Interviewer: A site that mixes carboxylates with greasy side chains poses a problem: a binder must cover the nonpolar patches while replacing the water it strips from charged groups. Here the site belongs to TsgA13, a putative ABC transporter glucose-binding protein from Haloferax volcanii, and the binder is a nanobody.

The target sequence: TGGDTGDTDDTEASETTASEGTTSGTTTGDVETTDGGGPSEGETVNAAWVYISEIGDLGWSWAHDQARQAVDEQYDWLETEYTEAVAPSDSERVFEQYAQGDVDVIFGTTFGYQDPMYAVAEDYPDTVFEHATGYRTRENMGRYMGRIYEPRYLAGQATGMVTENNTIGYVAAFPIPEVVRSINAMALGARSVNPEATFKVRWVNAWFDPPTAREAANALIDEGCDVIAQEQDSPAAVRAASDAGVWTSGYNAPMGQFGGENYLISPIWDWTEFYGPTLESLHEGSWEADAFWGGMETGVPMLDEWGPNVSQEVKDQVAATEEQILNDELDVWAGSAFEGESDEFLFQEMSSFVEGVEGEVPS

The starting nanobody: EVQLVESGGGLVQPGGSLRLSCAASGFTFRSYRMYWVRQAPGKGLEWVSEISTGGSLTKYPDSVKGRFTISRDNAKNTLYLQMNSLRPEDTAVYYCARGSPYYQWGSGTFDYRGQGTLVTVSS

This is the structural model for those sequences.
């Protein structure tokens, strides 16, 4: 088929609103006589994003900022701004500056912003706060995250099908439940199609450290891993695998350009599927604090495009499993030590590896 | 290869309804914004609807807003357009079209469309 000459007129706002109905959390501070959080119905919404890293990193902050740009284009009633490279220790000041100004909603995009945002939210009850990856809420402070372990499981199947050495390397960030969960899901996926698959993990102890991530990837390759996966805020491990001619799966952002001929597929984020409905609810005056925990059915956690040399057999296997996930027919954790665990446990408590992952999670 | 196959068109009286479907293959459907566009006889292409990758954001021009509903089923790689309260001016060939992937903001165009399905609204 060919391309099309027509341009899309994008001035009309979406009719769809999505608000996860949950009563707001308890506010413990002295709340002044205000009308509640957020702007009045139908008014301009001023939104600010606070990022842990630079938006050009092709990682976590990049993914959030792509969505900011998209909603900025989508809604003529929305004004957006952002502050990048904000260390957690500086974040309280940045949140306060926004809350003191014209900003109606503040999105804090990393775990380390939790306590600073929680404190500022108490002092500014008329401002709405949304915190990615956290676990605390207030009447004016929601939280959000996606079940990235679902596309991790799917990418895992691809790794299990392509490995010849049955040994897959994982360049990991920190030994925290978020990362352990991703490693376990990828291993379960791989072993669902290849029971002989094993995973070797190397911990960078940073979200962003390209030199160390590259060294970790190369060390895993030297140990016999013929597939490299990673959980980093840069493409460094993917580039290292590509340079070595080894299959690779990235994270956060589409990484086909970095993996080249050996690219498999990556778990990535489309935050527009959260930010769009959330901002519409603010514009409509219906926003309520909630604990968003969305899977692939929401479109927030997803897979990018397949690499150029991935076989149809792999694509078909992953597609069949993805259909099961989307239809709520597959429990990623079934048959594992974590079968039947609550979402709260999966989010906050997972600290050990499933069968097939070498070693133990560091304490 | 990318394939988009529309179906569900036909002849309908004014005020009637039709549901169009588009079966997608050869690409990762869930990763792309999708469009319906149409071409009335002797006219250029007209944008009819847009839907985000997860389906949470939809957009319509005033000419069809309130009457047409776009949806997608990412598990089945299928895009839909429910058309209600059809009018003679809705007569056109309707095309399913693939937009930019999520990470290529600002491209503004779509790169593939299907063969189309004819909708004729007349007494």
């Amino acid at each position: 088929t060919g391309g099309d000459t027509g341009d899309t007129d994008d001035t009309e706002a979406s009719e769809t609103t999505a608000s996860e109905g949950t009563t707001s959390g308890t506010t413990t501070g002295d709340v002044e006589t205000t009308d509640g959080g957020g702007p009045s119905e139908g008014e301009t919404v001023n939104a600010a994003w606070v990022y842990i890293s630079e938006i050009g990193d092709l990682g976590w902050s990049w993914a959030h900022d792509q969505a900011r740009q998209a909603v900025d284009e989508q809604y003529d009633w929305l004004e957006t701004e952002y502050t990048e490279a904000v260390a957690p220790s500086d974040s309280e000041r940045v949140f306060e500056q926004y809350a003191q100004g014209d900003v109606d909603v503040i999105f804090g995009t990393t775990f380390g912003y939790q306590d600073p945002m929680y404190a500022v939210a108490e002092d500014y009850p008329d401002t709405v706060f949304e915190h990615a990856t956290g676990y605390r809420t207030r009447e004016n402070m929601g939280r959000y995250m996606g079940r990235i372990y679902e596309p991790r499981y799917l990418a895992g199947q691809a790794t299990g099908m392509v490995t010849e050495n049955n040994t897959i390397g994982y360049v990991a960030a920190f030994p925290i439940p978020e990362v352990v969960r991703s490693i376990n899901a990828m291993a379960l996926g791989a072993r669902s199609v290849n029971p002989e698959a094993t995973f070797k993990v190397r911990w960078v102890n940073a979200w962003f450290d390209p030199p160390t991530a590259r060294e970790a990837a190369n060390a895993l390759i030297d140990e016999g891993c013929d597939v490299i996966a990673q959980e980093q805020d840069s493409p460094a491990a993917v580039r290292a695998a590509s340079d070595a001619g080894v299959w690779t799966s990235g994270y956060n952002a589409p990484m086909g350009q970095f993996g080249g001929e050996n690219y498999l597929i990556s778990p990535i984020w489309d935050w527009t599927e959260f930010y769009g409905p959330t901002l519409e609810s603010l514009h409509e005056g219906s926003w309520e604090a909630d604990a968003f925990w969305g899977g692939m059915e929401t479109g927030v956690p997803m897979l990018d495009e397949w690499g150029p040399n991935v076989s149809q057999e792999v694509k078909d296997q992953v597609a069949a499993t993805e259909e099961q996930i989307l239809n709520d027919e597959l429990d990623v954790w079934a048959g594992s030590a974590f079968e039947g665990e609550s979402d709260e446990f999966l989010f906050q408590e997972m600290s050990s590896f499933v069968e097939g992952v070498e070693g133990e999670v560091p304490s | 290869e990318v394939q988009l196959v529309e179906s569900g068109g036909g002849l309908v009286q004014p005020g009637g309804s039709l549901r169009l479907s588009c079966a997608a293959s050869g690409f990762t459907f869930r990763s792309y914004r999708m469009y319906w566009v149409r071409q009335a006889p002797g006219k250029g292409l007209e944008w009819v609807s847009e839907i985000s990758t997860g389906g949470s954001l939809t957009k319509y021009p005033d000419s069809v807003k309130g009457r047409f509903t776009i949806s997608r089923d990412n598990a089945k790689n299928t895009l839909y357009l429910q058309m209600n309260s059809l009018r003679p001016e809705d007569t056109a060939v309707y095309y399913c079209a693939r937009g930019s992937p999520y990470y290529q903001w600002g491209s503004g165009t779509f790169d593939y469309r299907g063969q189309g399905t004819l909708v004729t609204v007349s007494s």

Designer: Every structure and binding outcome here is computed, not measured. Numbering runs sequentially along each chain, with no antibody scheme. Each variant is compared with the parent, the best design so far.

Interviewer: Does G99D+P101T make the nanobody stick better?

Designer: No, predicted binding is probably worse. In CDR3, a flexible glycine becomes an acid and a rigid proline becomes threonine. Neither the start nor this variant docks reliably, so contacts offer no explanation.

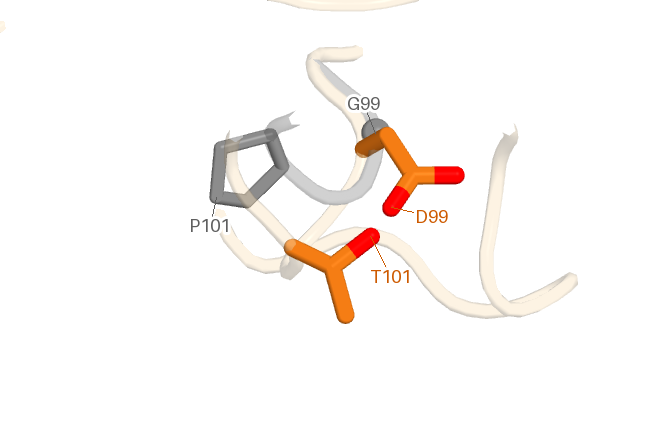
G99D+P101T, with the old binder laid onto the new pose, old side chains gray and new ones orange; target residues, otherwise blue, are too distant to draw. Each close-up shows one of several predicted models, with close polar atoms joined by dashes; the text goes by what most predictions agree on, which may be fewer bonds.

Interviewer: Rank S56D+Y102K against the parent: which binds more strongly?

Designer: Probably the parent, by prediction. The variant adds an acid to CDR2 and trades a CDR3 aromatic ring for a positive charge, still without a trustworthy pose. The start remains the parent.

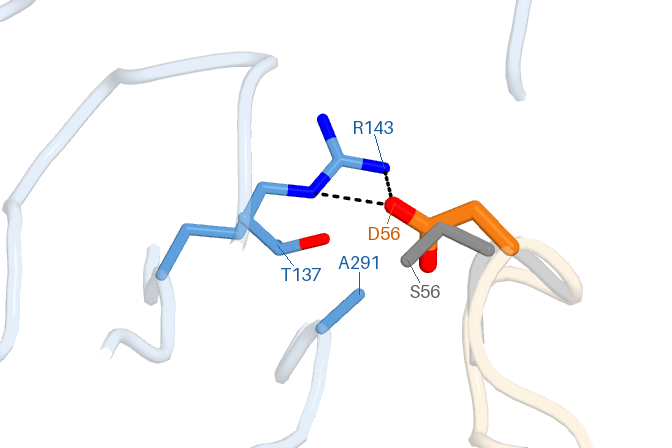
S56D, with the old binder laid onto the new pose, beside target T137, R143 and A291.

Interviewer: Would K65E+P101T compromise the hold on the target?

Designer: Unlikely; the predicted hold tightens greatly, and this becomes the parent. A pose emerges, although neither framework E65 nor CDR3 T101 consistently touches the target. The charge reversal or a reshaped loop may act indirectly. P101T also appears in the probable loss with G99D, so neither substitution earns sole credit.

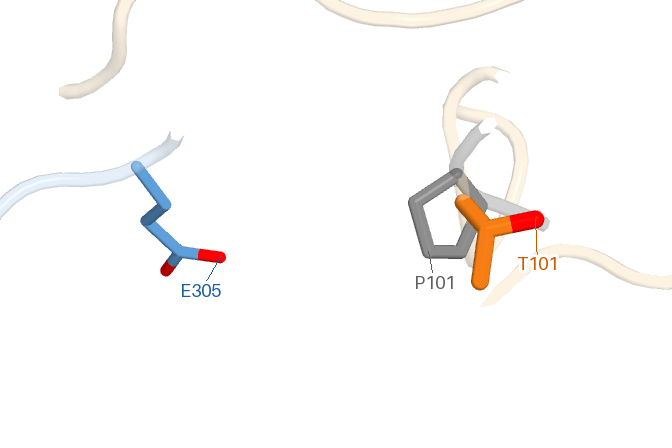
P101T, shown with target E305.

Interviewer: What is the expected outcome of P61A?

Designer: Probably unchanged binding, so the parent stays. This framework position makes no lasting contact as proline or alanine. Elsewhere, binder Y103 loses its contact with target Q66 at no evident cost.

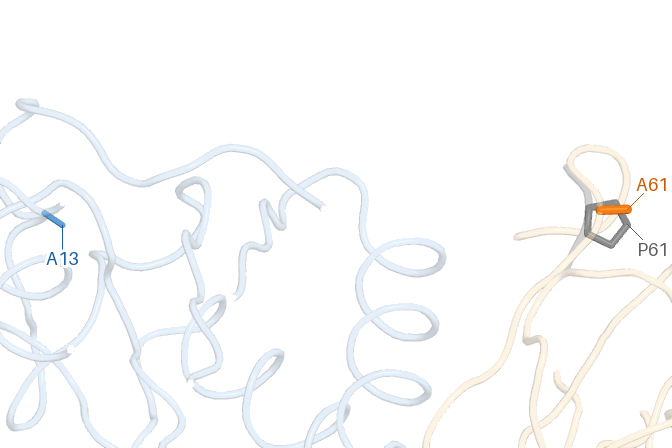
P61A, shown with target A13.

Interviewer: Assume P61A+R98K+Y102W is introduced. Is binding predicted to drop?

Designer: No, it is predicted to stay level. In CDR3, Y102 rests against target W62, P254, I268, D270 and M302. The larger tryptophan keeps these, adds S14, E15 and Q66, and hydrogen-bonds to E15. Positions 61 and 98 stay uninvolved. As the pose moves, binder T53 gains hydrogen bonds to target T16 but loses one to E273, and binder S56 releases the target's T272 backbone. Gains and losses may cancel, and nothing is kept.

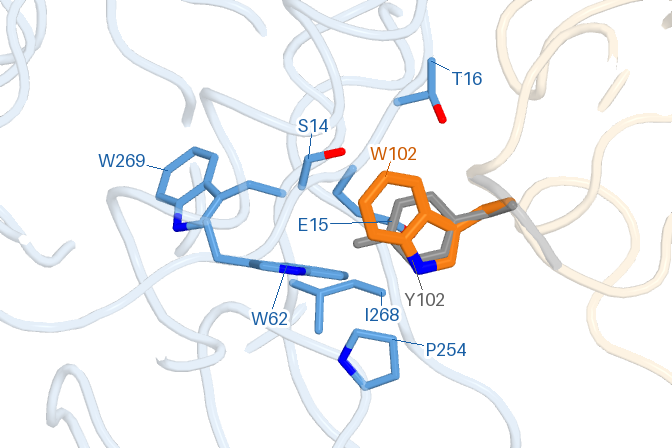
Y102W among target S14, E15, T16, W62, P254, I268 and W269.

Interviewer: Hypothetically, would T28I+T109D make binding worse or better?

Designer: Far better in the model, making this the parent. In CDR1, T28 only grazes target W306. With the pose adjusted, I28 lies against target E305 and W306, and its backbone hydrogen-bonds to E305. A larger nonpolar side chain plausibly suits the indole ring and glutamate's methylenes. CDR3 position 109 has no persistent contact either way, though aspartate could help indirectly.

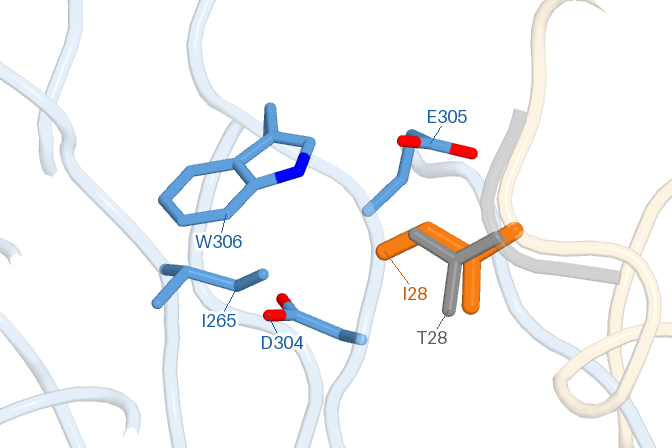
T28I beside target I265, D304, E305 and W306.

Interviewer: Does I28T+P61A+D109E make it stick better?

Designer: No, predicted binding is far worse, and the parent stays. Back as threonine, residue 28 gives up target E305 and W306 and merely brushes E322. The binder repositions: its R30 gains packing against target M296, but its L57, Y102 and Y103 lose target Q74, W62 and Q66, respectively. This supports a role for isoleucine, although D109E could contribute despite making no steady contact.

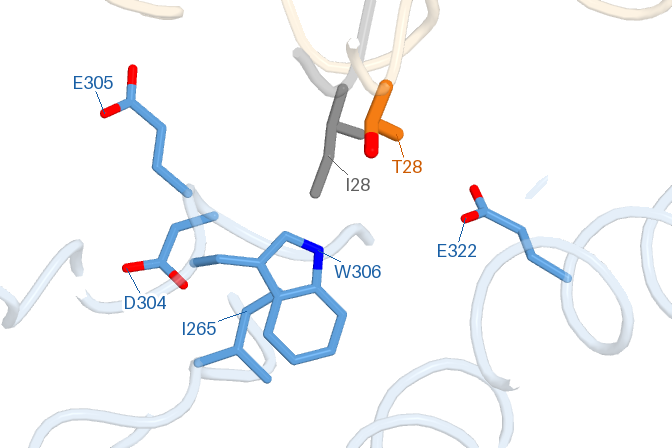
I28T with target I265, D304, E305, W306 and E322.

Interviewer: Which binds more strongly, S100K+Y102W or the parent?

Designer: Neither; their predictions look equivalent, so the parent stands. CDR3 position 100 finds no stable partner as serine or lysine. W102 gains target Q66 but loses P254, I268 and tyrosine's hydrogen bond to the W269 backbone. In the altered pose, binder Y103 picks up P254, perhaps compensating.

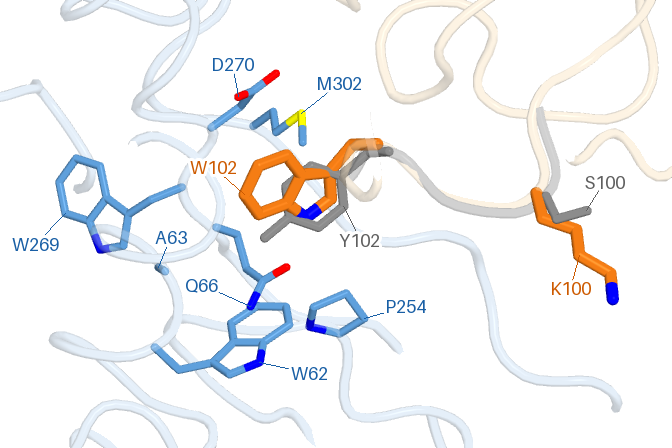
S100K+Y102W, with target residues including W62, Q66, P254, D270 and M302.

Interviewer: Would Q104Y+D109Y likely compromise the hold?

Designer: Yes, severely, according to the prediction, so it is dropped. In the parent's CDR3, Q104 skims target Q66 and D109 has no regular partner. With tyrosines at both, no reliable pose remains. The bulky rings or lost charge might disturb the loop, but neither substitution can be blamed alone.

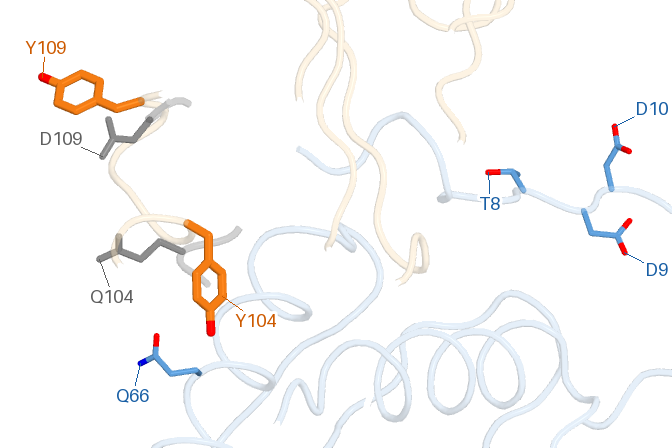
Q104Y+D109Y with target T8, D9, D10 and Q66.

Interviewer: What outcome is expected from P61A+Y102W?

Designer: Binding is probably unchanged, and so is the parent. Tryptophan again reaches target Q66 while giving up I268 and the W269 hydrogen bond, this time retaining P254. A61 remains uninvolved, and binder L57 slips off target Y75 as the pose moves. Either aromatic ring seems acceptable at 102.

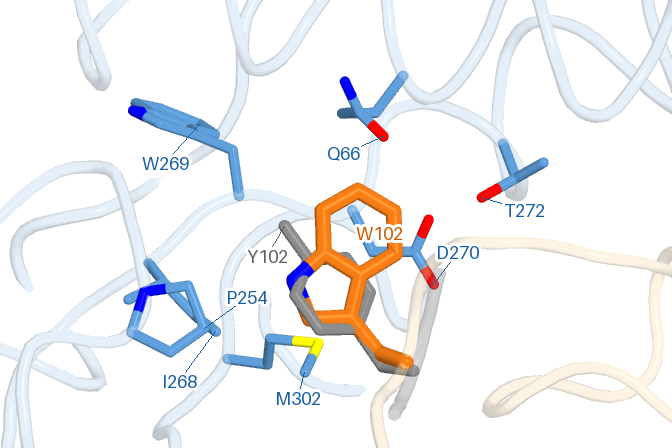
Y102W, with target residues including Q66, P254, I268, W269 and D270.

Interviewer: Assume Y102W+Q104N+Y112S goes in. Is binding predicted to drop?

Designer: No, it is predicted to rise slightly, and all three CDR3 substitutions carry forward. The pose adjusts, with W102 against target W62, Q66, D270 and M302, but without P254, I268 or the W269 bond. The shorter N104 grazes Q66 just as glutamine does, and position 112 has no settled contact before or after. These contacts do not explain the small gain.

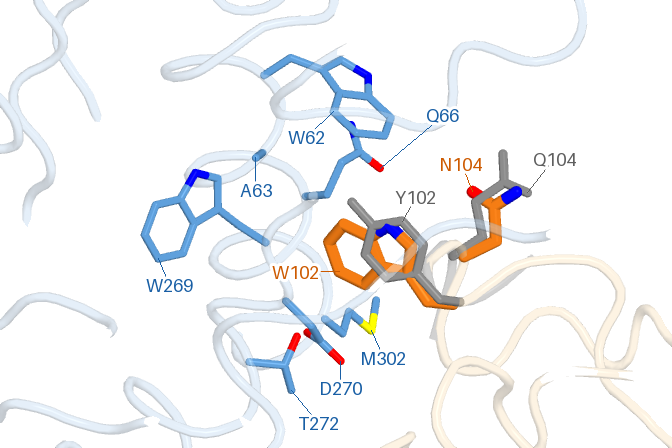
Y102W+Q104N, with target residues including W62, Q66, D270 and M302.

Interviewer: Would R30Y+S31I+Y103V make binding worse or better?

Designer: Much worse, by prediction, so the parent stays. In its CDR1, R30 forms a salt bridge with target E322, hydrogen-bonds to the M296 backbone and leans on L326. Binder S31 hydrogen-bonds to the target's L303 backbone, and CDR3 Y103 covers target W62 and Q66. The variant removes that charge, hydroxyl and ring together and no longer docks convincingly. Any of these losses could matter.

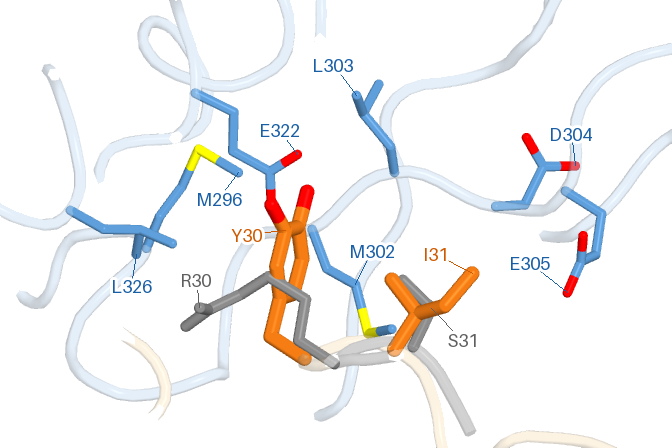
R30Y+S31I, with target residues including M296, L303, E322 and L326.

Interviewer: Does P61A+R98K+S100K improve the grip?

Designer: No, modelled binding stays roughly level, and the variant is set aside. None of these positions engages the target steadily before or after. Extra positive charge in CDR3 apparently buys little without an acid to pair with.

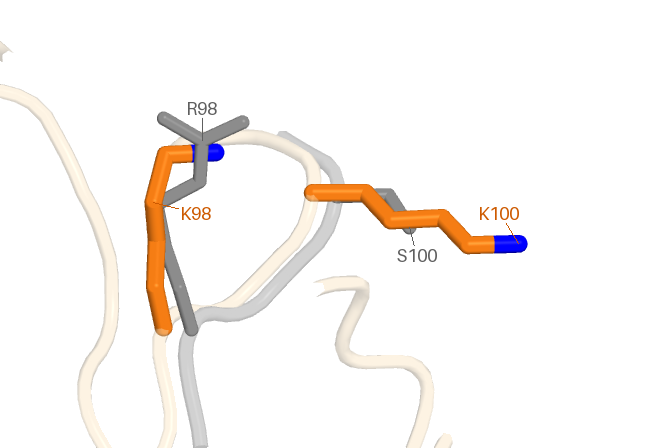
R98K+S100K, with no target residue near enough to draw.

Interviewer: How does G54Q rank against the parent?

Designer: Their predicted binding looks equivalent, so the parent is retained. This CDR2 residue hydrogen-bonds to target E273 through its backbone, which glutamine preserves while adding packing against E273 and G299. Binder W102 gains target W269 but loses Q66 and M302, binder Y103 gains target P254, and binder S56 loses its bond to target T272. It looks like an even trade.

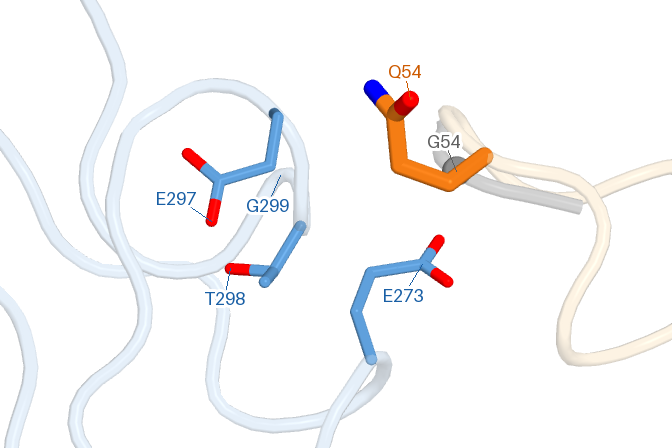
G54Q beside target E273, E297, T298 and G299.

Interviewer: Which design comes out best overall?

Designer: The one carrying T28I+K65E+P101T+Y102W+Q104N+T109D+Y112S, with a confidently modelled interface and far better predicted binding than the start.

Its sequence: EVQLVESGGGLVQPGGSLRLSCAASGFIFRSYRMYWVRQAPGKGLEWVSEISTGGSLTKYPDSVEGRFTISRDNAKNTLYLQMNSLRPEDTAVYYCARGSTWYNWGSGDFDSRGQGTLVTVSS

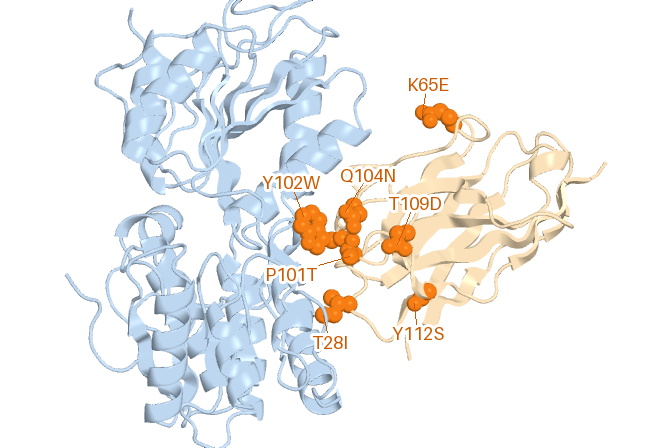
The final complex, with the target pale blue, the binder pale orange and side chains that differ from the start as orange spheres.

Interviewer: What does this target want from a binder?

Designer: In CDR1, the predictions favor nonpolar isoleucine at 28 against target E305 and W306, a positive R30 for target E322, and hydroxyls on S31 and Y32 for the target's L303 backbone and E305.

In CDR2, small residues S52, T53, G54 and S56 surround target E273 with side-chain and backbone hydrogen bonds. Binder L57 covers target A70, Q74, Y75 and T272, and binder K59 pairs with target E73. Most of this rests on the modelled structure alone.

In CDR3, the predictions favor aromatics: tyrosine or tryptophan at 102 and tyrosine at 103 around target W62, and W105 against target A70, E73 and Q74. They also favor keeping binder E65, T101 and D109, which arrive with large gains despite lacking steady contacts. They argue against the combinations that shrink I28 while lengthening D109, replace R30, S31 and Y103 together, or put tyrosine at both 104 and 109.